Designing a minibinder against a Rhodococcus DUF3846 protein

The target is a DUF3846 domain-containing protein from Rhodococcus, possibly a single domain of it: MDAIKIDTQFNVSRVDLTAGGRSIGDGLRAEIDCRVFDVVGLTGDDDTSLDMWVDDEGMYNSTPNLAASGIARELKEDAQAYYFGTALFATSNDEGETVDLRPEHVSKVLGSLAEVAGIPMAARVQWIATRAAALGFTVPAPASASV

The starting binder is a helical, 94-residue miniprotein: MDEEELEDIISLAKEFGLGVKDQAKILAKALSASMVAEKIENGDDDPEIEEEFEELKEEFIERLKKEDPDADEEEIKEIYEDIKEEFLERLKKR

Folding the sequences together gives this model.
């Protein structure tokens, strides 16, 4: 079951969620590295939806995923300002079952990623800090933020 | 945008079986976003920015043609310009 995986370091790859005969749920937990996953519906039509899967507890245990946050903002009208940790992009059918990632959804994810990746690295760091502060997260002083 | 990062995105598109038209769309989005970011950083009026991104566009079109010699260069250029125009229009609205 094909999906796109994007980690917090902009590493992007194709993954098989059912590799080794694992269930979709076990695949999601393994690739995200989480106990409980959550689903974000991004865009779709009558037959299929492009979904983003993330750690349900990611805001407490992971760094912001700038790529996933930017992709979601592009594709979803009411996207949250931040999504955290590794994100997995997959297609679901009209019954909500995960299916192989559709070519049109691959094009949307990679096209949106390409737009986000066009932003300079300094802008990415500033964007994360600004959005984290807006959600009530404390951003370290500039000296401690050097890491 | 780092050229190596864009190369990785295009390689993944190919792994999923996306053809030259979809690759051109991805390239157009990447270059359009990078150009706008540079204009914000350095000012809208700098003509060297437009020239820089025209050269990058030509370089990537040449790479697409090397990988698919049957690719229609004029169609690729049209896709690029359409995507760039749509991107710039989105920015004006929001």
């Amino acid at each position: 079951m094909d999906a796109i995986k994007i980690d917090t370091q902009f590493n992007v790859s194709r993954v098989d969620l059912t590799a080794g005969g694992r269930s979709i749920g076990d695949g999601l937990r393994a690739e995200i590295d989480c106990r409980v996953f959550d689903v974000v519906g991004l865009t779709g039509d009558d037959d299929t939806s492009l979904d983003m899967w993330v750690d349900d507890e990611g805001m407490y245990n992971s760094t912001p995923n700038l790529a996933a946050s930017g992709i979601a903002r592009e594709l979803k009208e009411d996207a949250q300002a931040y999504y955290f940790g590794t994100a997995l992009f997959a297609t679901s059918n009209d019954e909500g079952e995960t299916v192989d990632l559709r070519p049109e959804h691959v094009s949307k994810v990679l096209g949106s990623l390409a737009e986000v990746a066009g932003i300079p690295m300094a802008a990415r760091v500033q964007w994360i800090a600004t959005r984290a502060a807006a959600l009530g997260f404390t951003v370290p002083a500039p000296a401690s933020a050097s890491v | 945008m780092d050229e190596e990062e864009l190369e990785d995105i295009i390689s993944l598109a190919k792994e999923f079986g996306l053809g030259v038209k979809d690759q051109a769309k991805i390239l157009a989005k990447a270059l359009s976003a990078s150009m706008v970011a540079e204009k914000i950083e350095n000012g809208d009026d700098d003509p060297e920015i437009e020239e820089e991104f025209e050269e990058l566009k030509e370089e990537f079109i040449e790479r697409l043609k090397k990988e698919d010699p049957d690719a229609d260069e004029e169609e690729i250029k049209e896709i690029y310009e359409d995507i760039k125009e749509e991107f710039l229009e989105r920015l004006k609205k929001r």

The site centers on a target helix running from Pro103 to Gly118, with a largely nonpolar face that includes Val106, Leu110 and Ala114. Neighboring strands contribute Ile4, Val12, Ser13 and Arg14. All structures here, and all gains and losses, are computational estimates rather than measurements. Each step makes substitutions in the baseline, the best design so far, and is compared with it.

Step 1 is S34N, at a serine in binder helix 2 that grazes target Gly118. It is predicted to be strongly damaging. Asn34 rests against Gly118, so the larger side chain may crowd a close approach between the helices.

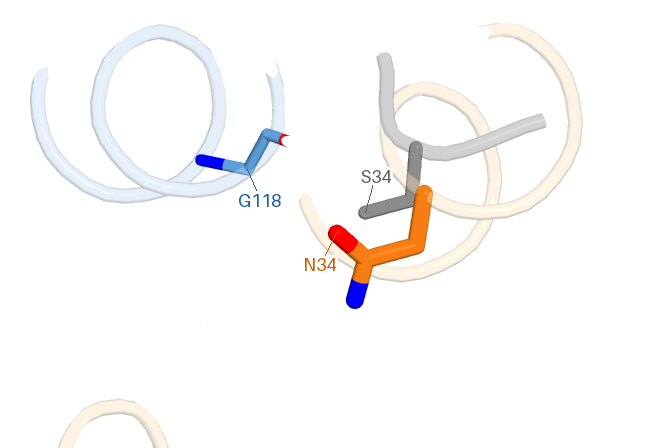
S34N near target Gly118, with the old binder overlaid on the new pose, the old side chain gray, the new one orange and the target blue. Each close-up shows one of several predicted models, with close polar atoms joined by dashes; the text goes by what most predictions agree on, which may be fewer bonds.

Step 2, A30G, removes the helix 2 methyl group that sits against target Ala114. The result is computed to be very unfavorable, and no reliable binding pose emerges. Glycine probably gives up both snug packing and helix stability.

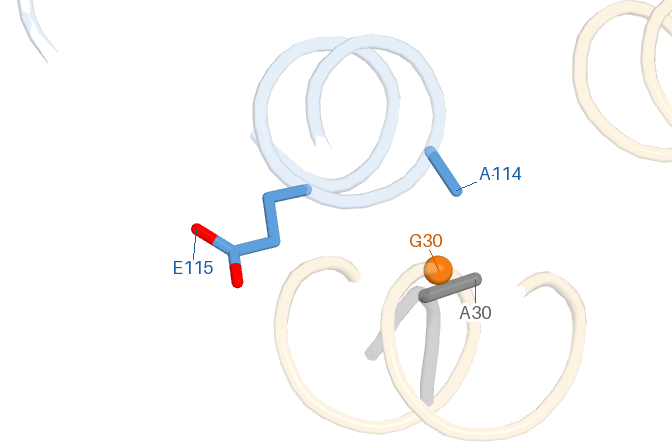
A30G, overlaid on the earlier pose, beside target Ala114 and Glu115.

Step 3 is L12V/E15K/L18K. In binder helix 1, Leu12 touches target Val12, Ser13, Arg14 and Leu110, and Glu15 makes a backbone hydrogen bond with Arg14. In the following loop, Leu18 meets target Val106 and Ser107. The combination is predicted to be severely damaging. The binder cannot be placed confidently, perhaps because of lost nonpolar packing or a positive charge near Arg14.

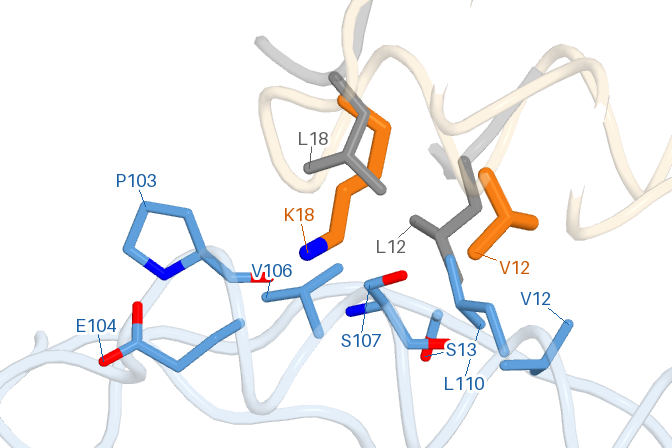
L12V and L18K, overlaid on the earlier pose, near target Val12, Val106, Ser107 and Leu110.

Step 4, E38L, replaces a helix 2 glutamate that has no lasting contact with the target. It is predicted to be advantageous and joins the baseline. Leu38 makes no consistent contact either, so the contacts do not explain the gain.

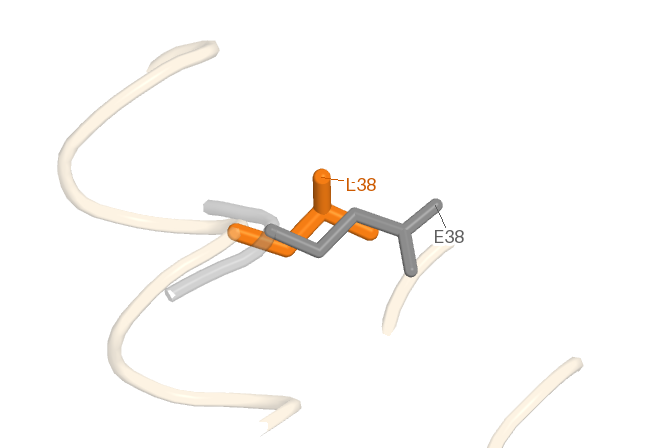
E38L, with no target residue near enough to draw.

Step 5 is L6R/L12P/L18K. Binder Leu6, in helix 1, has no regular target partner, Leu12 spans the target's strand and Leu110, and Leu18 now touches target Pro103, Val106 and Ser107. This set is computed to be highly unfavorable and yields no dependable pose. Proline may disrupt helix 1, and lysine may suit the nonpolar patch poorly, but their effects cannot be separated.

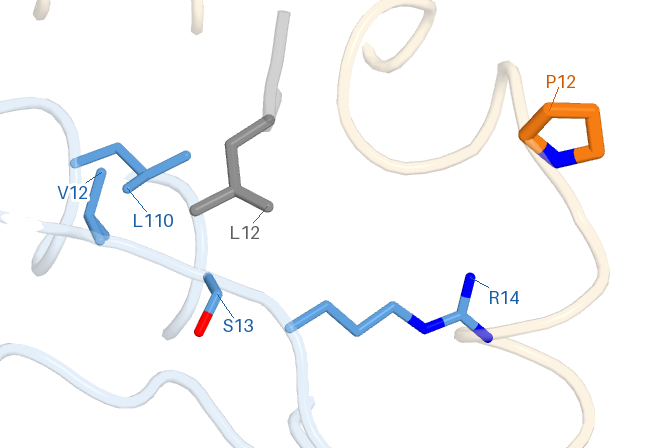
L12P, overlaid on the earlier pose, with target Val12, Ser13, Arg14 and Leu110.

Step 6 repeats A30G with Leu38 present and binder Ala30 still against target Ala114. It is predicted to be damaging. Gly30 only brushes target Ala114, Glu115 and Gly118, while binder Ile26 gains target Gly111 and binder Ala37 gains target Ile119. These additions apparently do not make up for the missing methyl group.

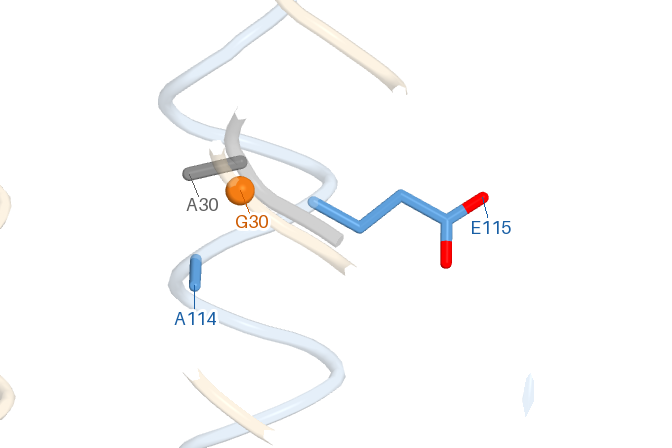
A30G beside target Ala114 and Glu115.

Step 7 is E15L/A37R/F87M. Binder Glu15 lies against target Arg14, Ala37 in helix 2 lightly touches target Pro120, and Phe87 in helix 4 rests on target Glu115. Together the substitutions are predicted to be very damaging. No trustworthy pose results; a bulky arginine near the target loop is one possible cause.

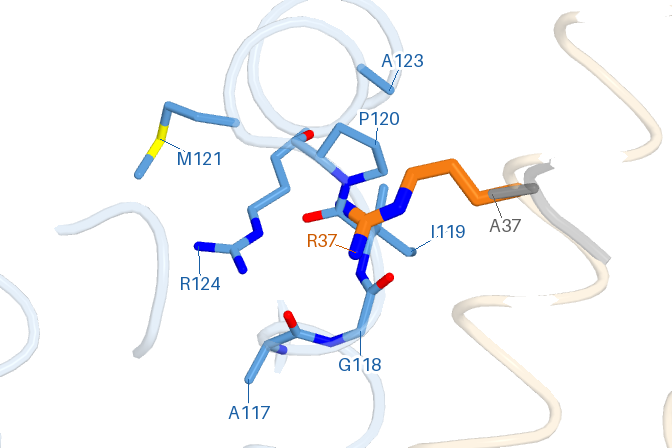
A37R, overlaid on the earlier pose, near target Gly118, Ile119, Pro120 and Arg124.

Step 8 is F16D/L18M/A30K. Binder Phe16, in helix 1, nestles among target Ile4, Arg14, Leu101 and Val106, while Leu18 covers the start of the target helix and Ala30 faces its Ala114. The outcome is computed to be strongly unfavorable, with the binder's placement uncertain. Burying charges at two nonpolar contacts is a plausible reason, though neither is tested alone.

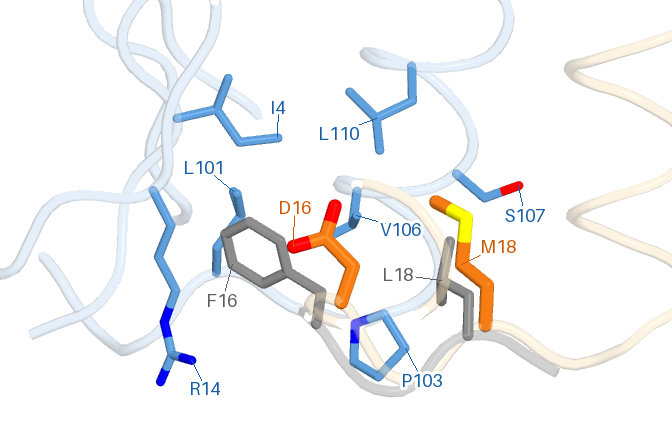
F16D and L18M, overlaid on the earlier pose, among target Ile4, Arg14, Leu101, Pro103 and Val106.

Step 9, F16L, changes only the binder ring in that pocket of target Ile4, Arg14, Leu101 and Val106. It is computed to be unfavorable. Leu16 keeps the other partners but loses Leu101, and binder Met1 picks up target Ala114. Leucine is nonpolar but probably fills the pocket less completely.

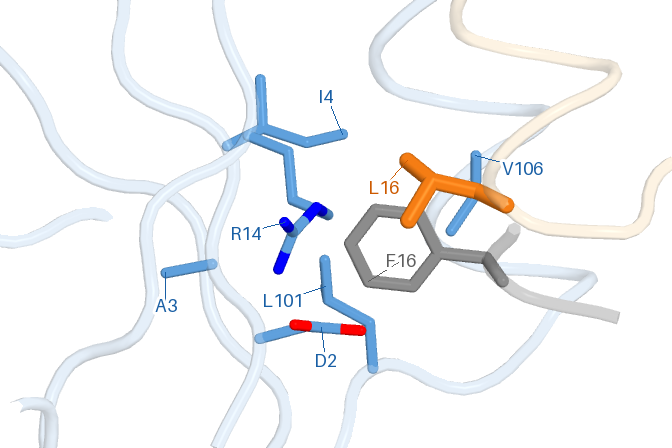
F16L among target Ile4, Arg14, Leu101 and Val106.

Step 10 is F87H, at the binder ring lying on target Glu115. The substitution is predicted to be damaging. His87 stays against Glu115 and adds a hydrogen bond to it, while the pose shifts and binder Leu38 reaches target Ile128. The new bond may not repay the cost of taking polar groups out of water.

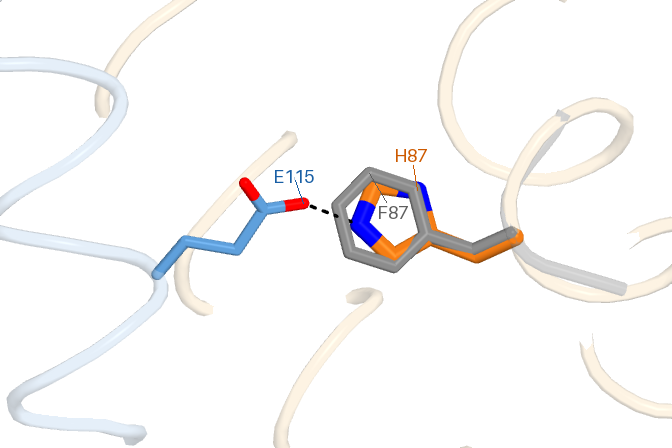
F87H beside target Glu115, with the old binder overlaid on the new pose.

Step 11 is E5L/L12I/A37S. Binder Glu5, in helix 1, forms a salt bridge with target Arg124; Leu12 touches target Val12, Ser13, Arg14 and Leu110; and Ala37 grazes target Pro120. The set is computed to be favorable, and all three substitutions enter the baseline.

Leu5 trades the salt bridge for packing against target Ala117, Ile12 keeps the old partners except Arg14, and Ser37 still just reaches Pro120. Binder Asp2 now contacts Ala117, including a hydrogen bond between their backbones, while binder Ser34 loses its hydrogen bond to the backbone of target Gly118. Better seating of the binder's N-terminus may explain the gain, but no single substitution can be credited.

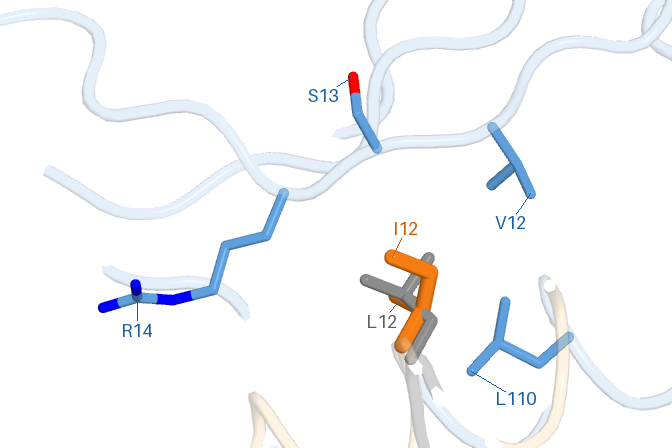
L12I with target Val12, Ser13, Arg14 and Leu110.

Step 12, F60I, alters a helix 3 residue with no sustained target contact. It is predicted to be damaging. Ile60 also stays off the target, yet binder Asp2 loses its packing against target Ala117, suggesting an indirect effect through the binder's fold.

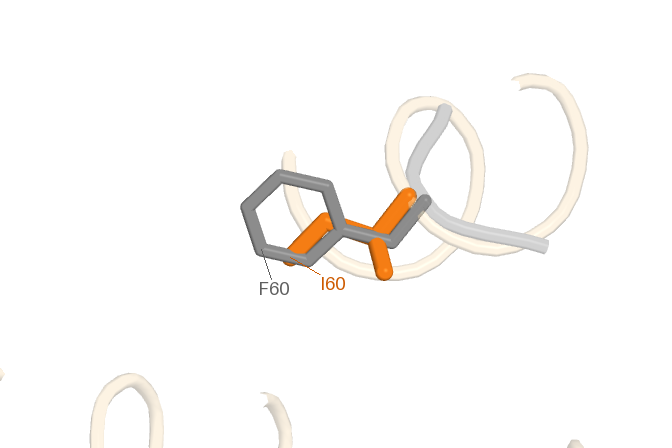
F60I, with no target residue within drawing range.

Step 13 is S32M, at a helix 2 serine without a steady target partner. This is computed to be unfavorable. Met32 finds no such partner either, and the contacts leave the result unexplained.

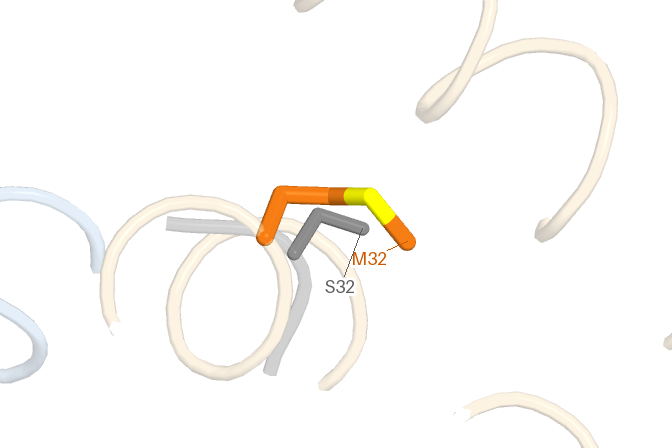
S32M, with no target residue close enough to show.

Step 14, L18D, replaces the binder leucine lying against target Pro103 and Val106. It is predicted to be severely damaging, and no reliable pose remains. A short, charged side chain is probably a poor match for this nonpolar patch.

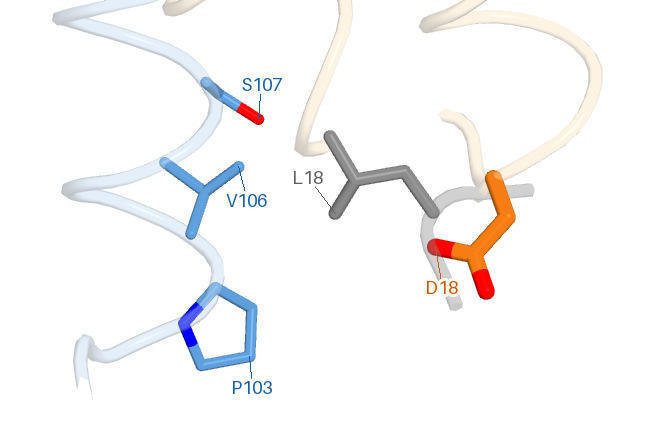
L18D, overlaid on the earlier pose, near target Pro103, Val106 and Ser107.

Step 15 is F16H, where binder Phe16 touches target Asp2, Ile4, Arg14, Leu101 and Val106. The change is computed to be highly unfavorable, leaving the binding pose uncertain. Together with F16L, this suggests that the pocket needs both size and nonpolar character.

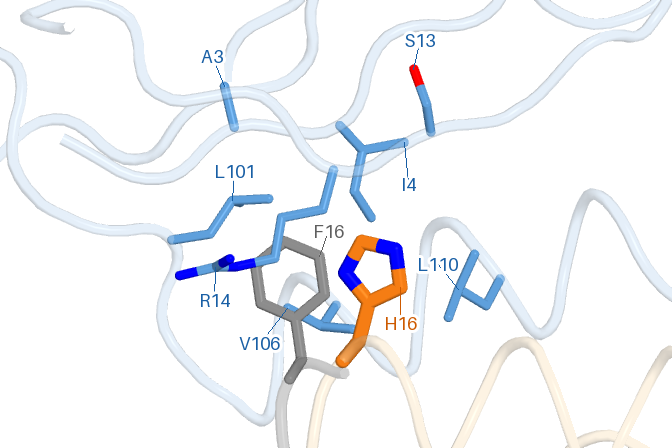
F16H, overlaid on the earlier pose, among target Ile4, Arg14, Leu101 and Val106.

Step 16 is L6A/I9M/L18V. Binder Leu6 skims target Ala114 and Ala117, Ile9 in helix 1 sits on target Leu110, Leu113 and Ala114, and Leu18 meets target Pro103 and Val106. The combination is predicted to be strongly damaging. Met9 and Val18 keep those partners and binder Ile12 gains target Ile4, but Ala6 has no stable contact, and binder Asp2 and Leu5 both release target Ala117. Loss of that N-terminal attachment may be the cause, though the substitution responsible is unknown.

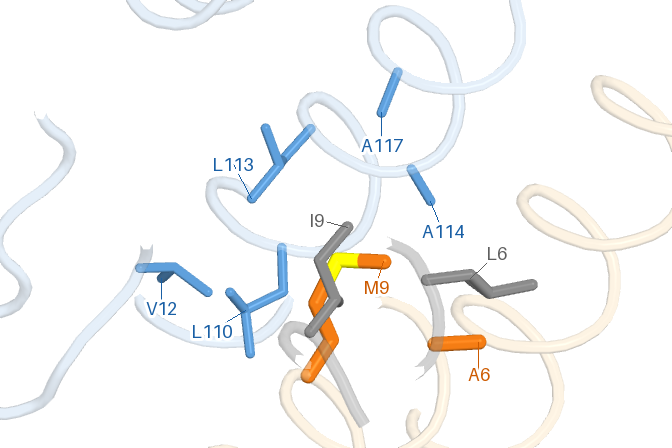
I9M and L6A with target Val12, Leu110, Leu113, Ala114 and Ala117.

The best design comes from step 11, carries E5L/L12I/A37S/E38L and is computed to be far more favorable than the start: MDEELLEDIISIAKEFGLGVKDQAKILAKALSASMVSLKIENGDDDPEIEEEFEELKEEFIERLKKEDPDADEEEIKEIYEDIKEEFLERLKKR

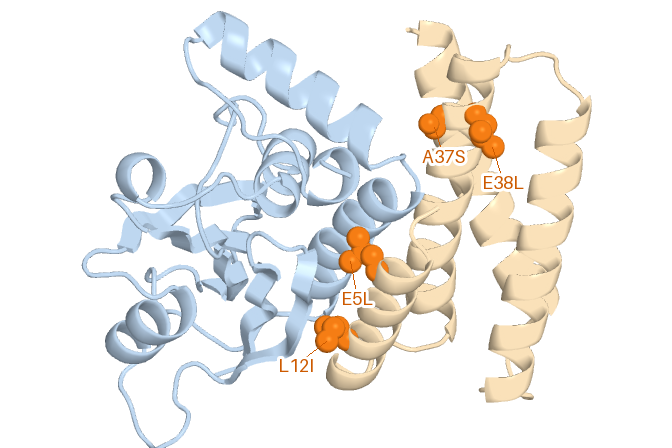
The final complex, with the target pale blue, the binder pale orange and side chains that differ from the start as orange spheres.

The predictions favor a binder that covers the target helix and adjacent strands with nonpolar side chains. Single substitutions support phenylalanine at binder position 16 for the pocket around target Ile4 and Leu101, leucine at 18 for Pro103 and Val106, alanine at 30 for Ala114, a small serine at 34 beside Gly118, and phenylalanine at 87 against Glu115. In the final model, binder Ile9, Ile12 and Ile26 surround target Leu110, and binder Asp2 and Leu5 hold target Ala117. Binder Asp22 hydrogen-bonds to target Ser107 and binder Arg90 forms a salt bridge with target Glu115, though neither is varied here.

Away from the interface, the predictions favor keeping binder Ser32, Leu38 and Phe60. They argue against charged or polar side chains at 16 and 18, a smaller side chain at 16, glycine at 30, extra bulk at 34, and trading the nonpolar ring at 87 for a hydrogen bond.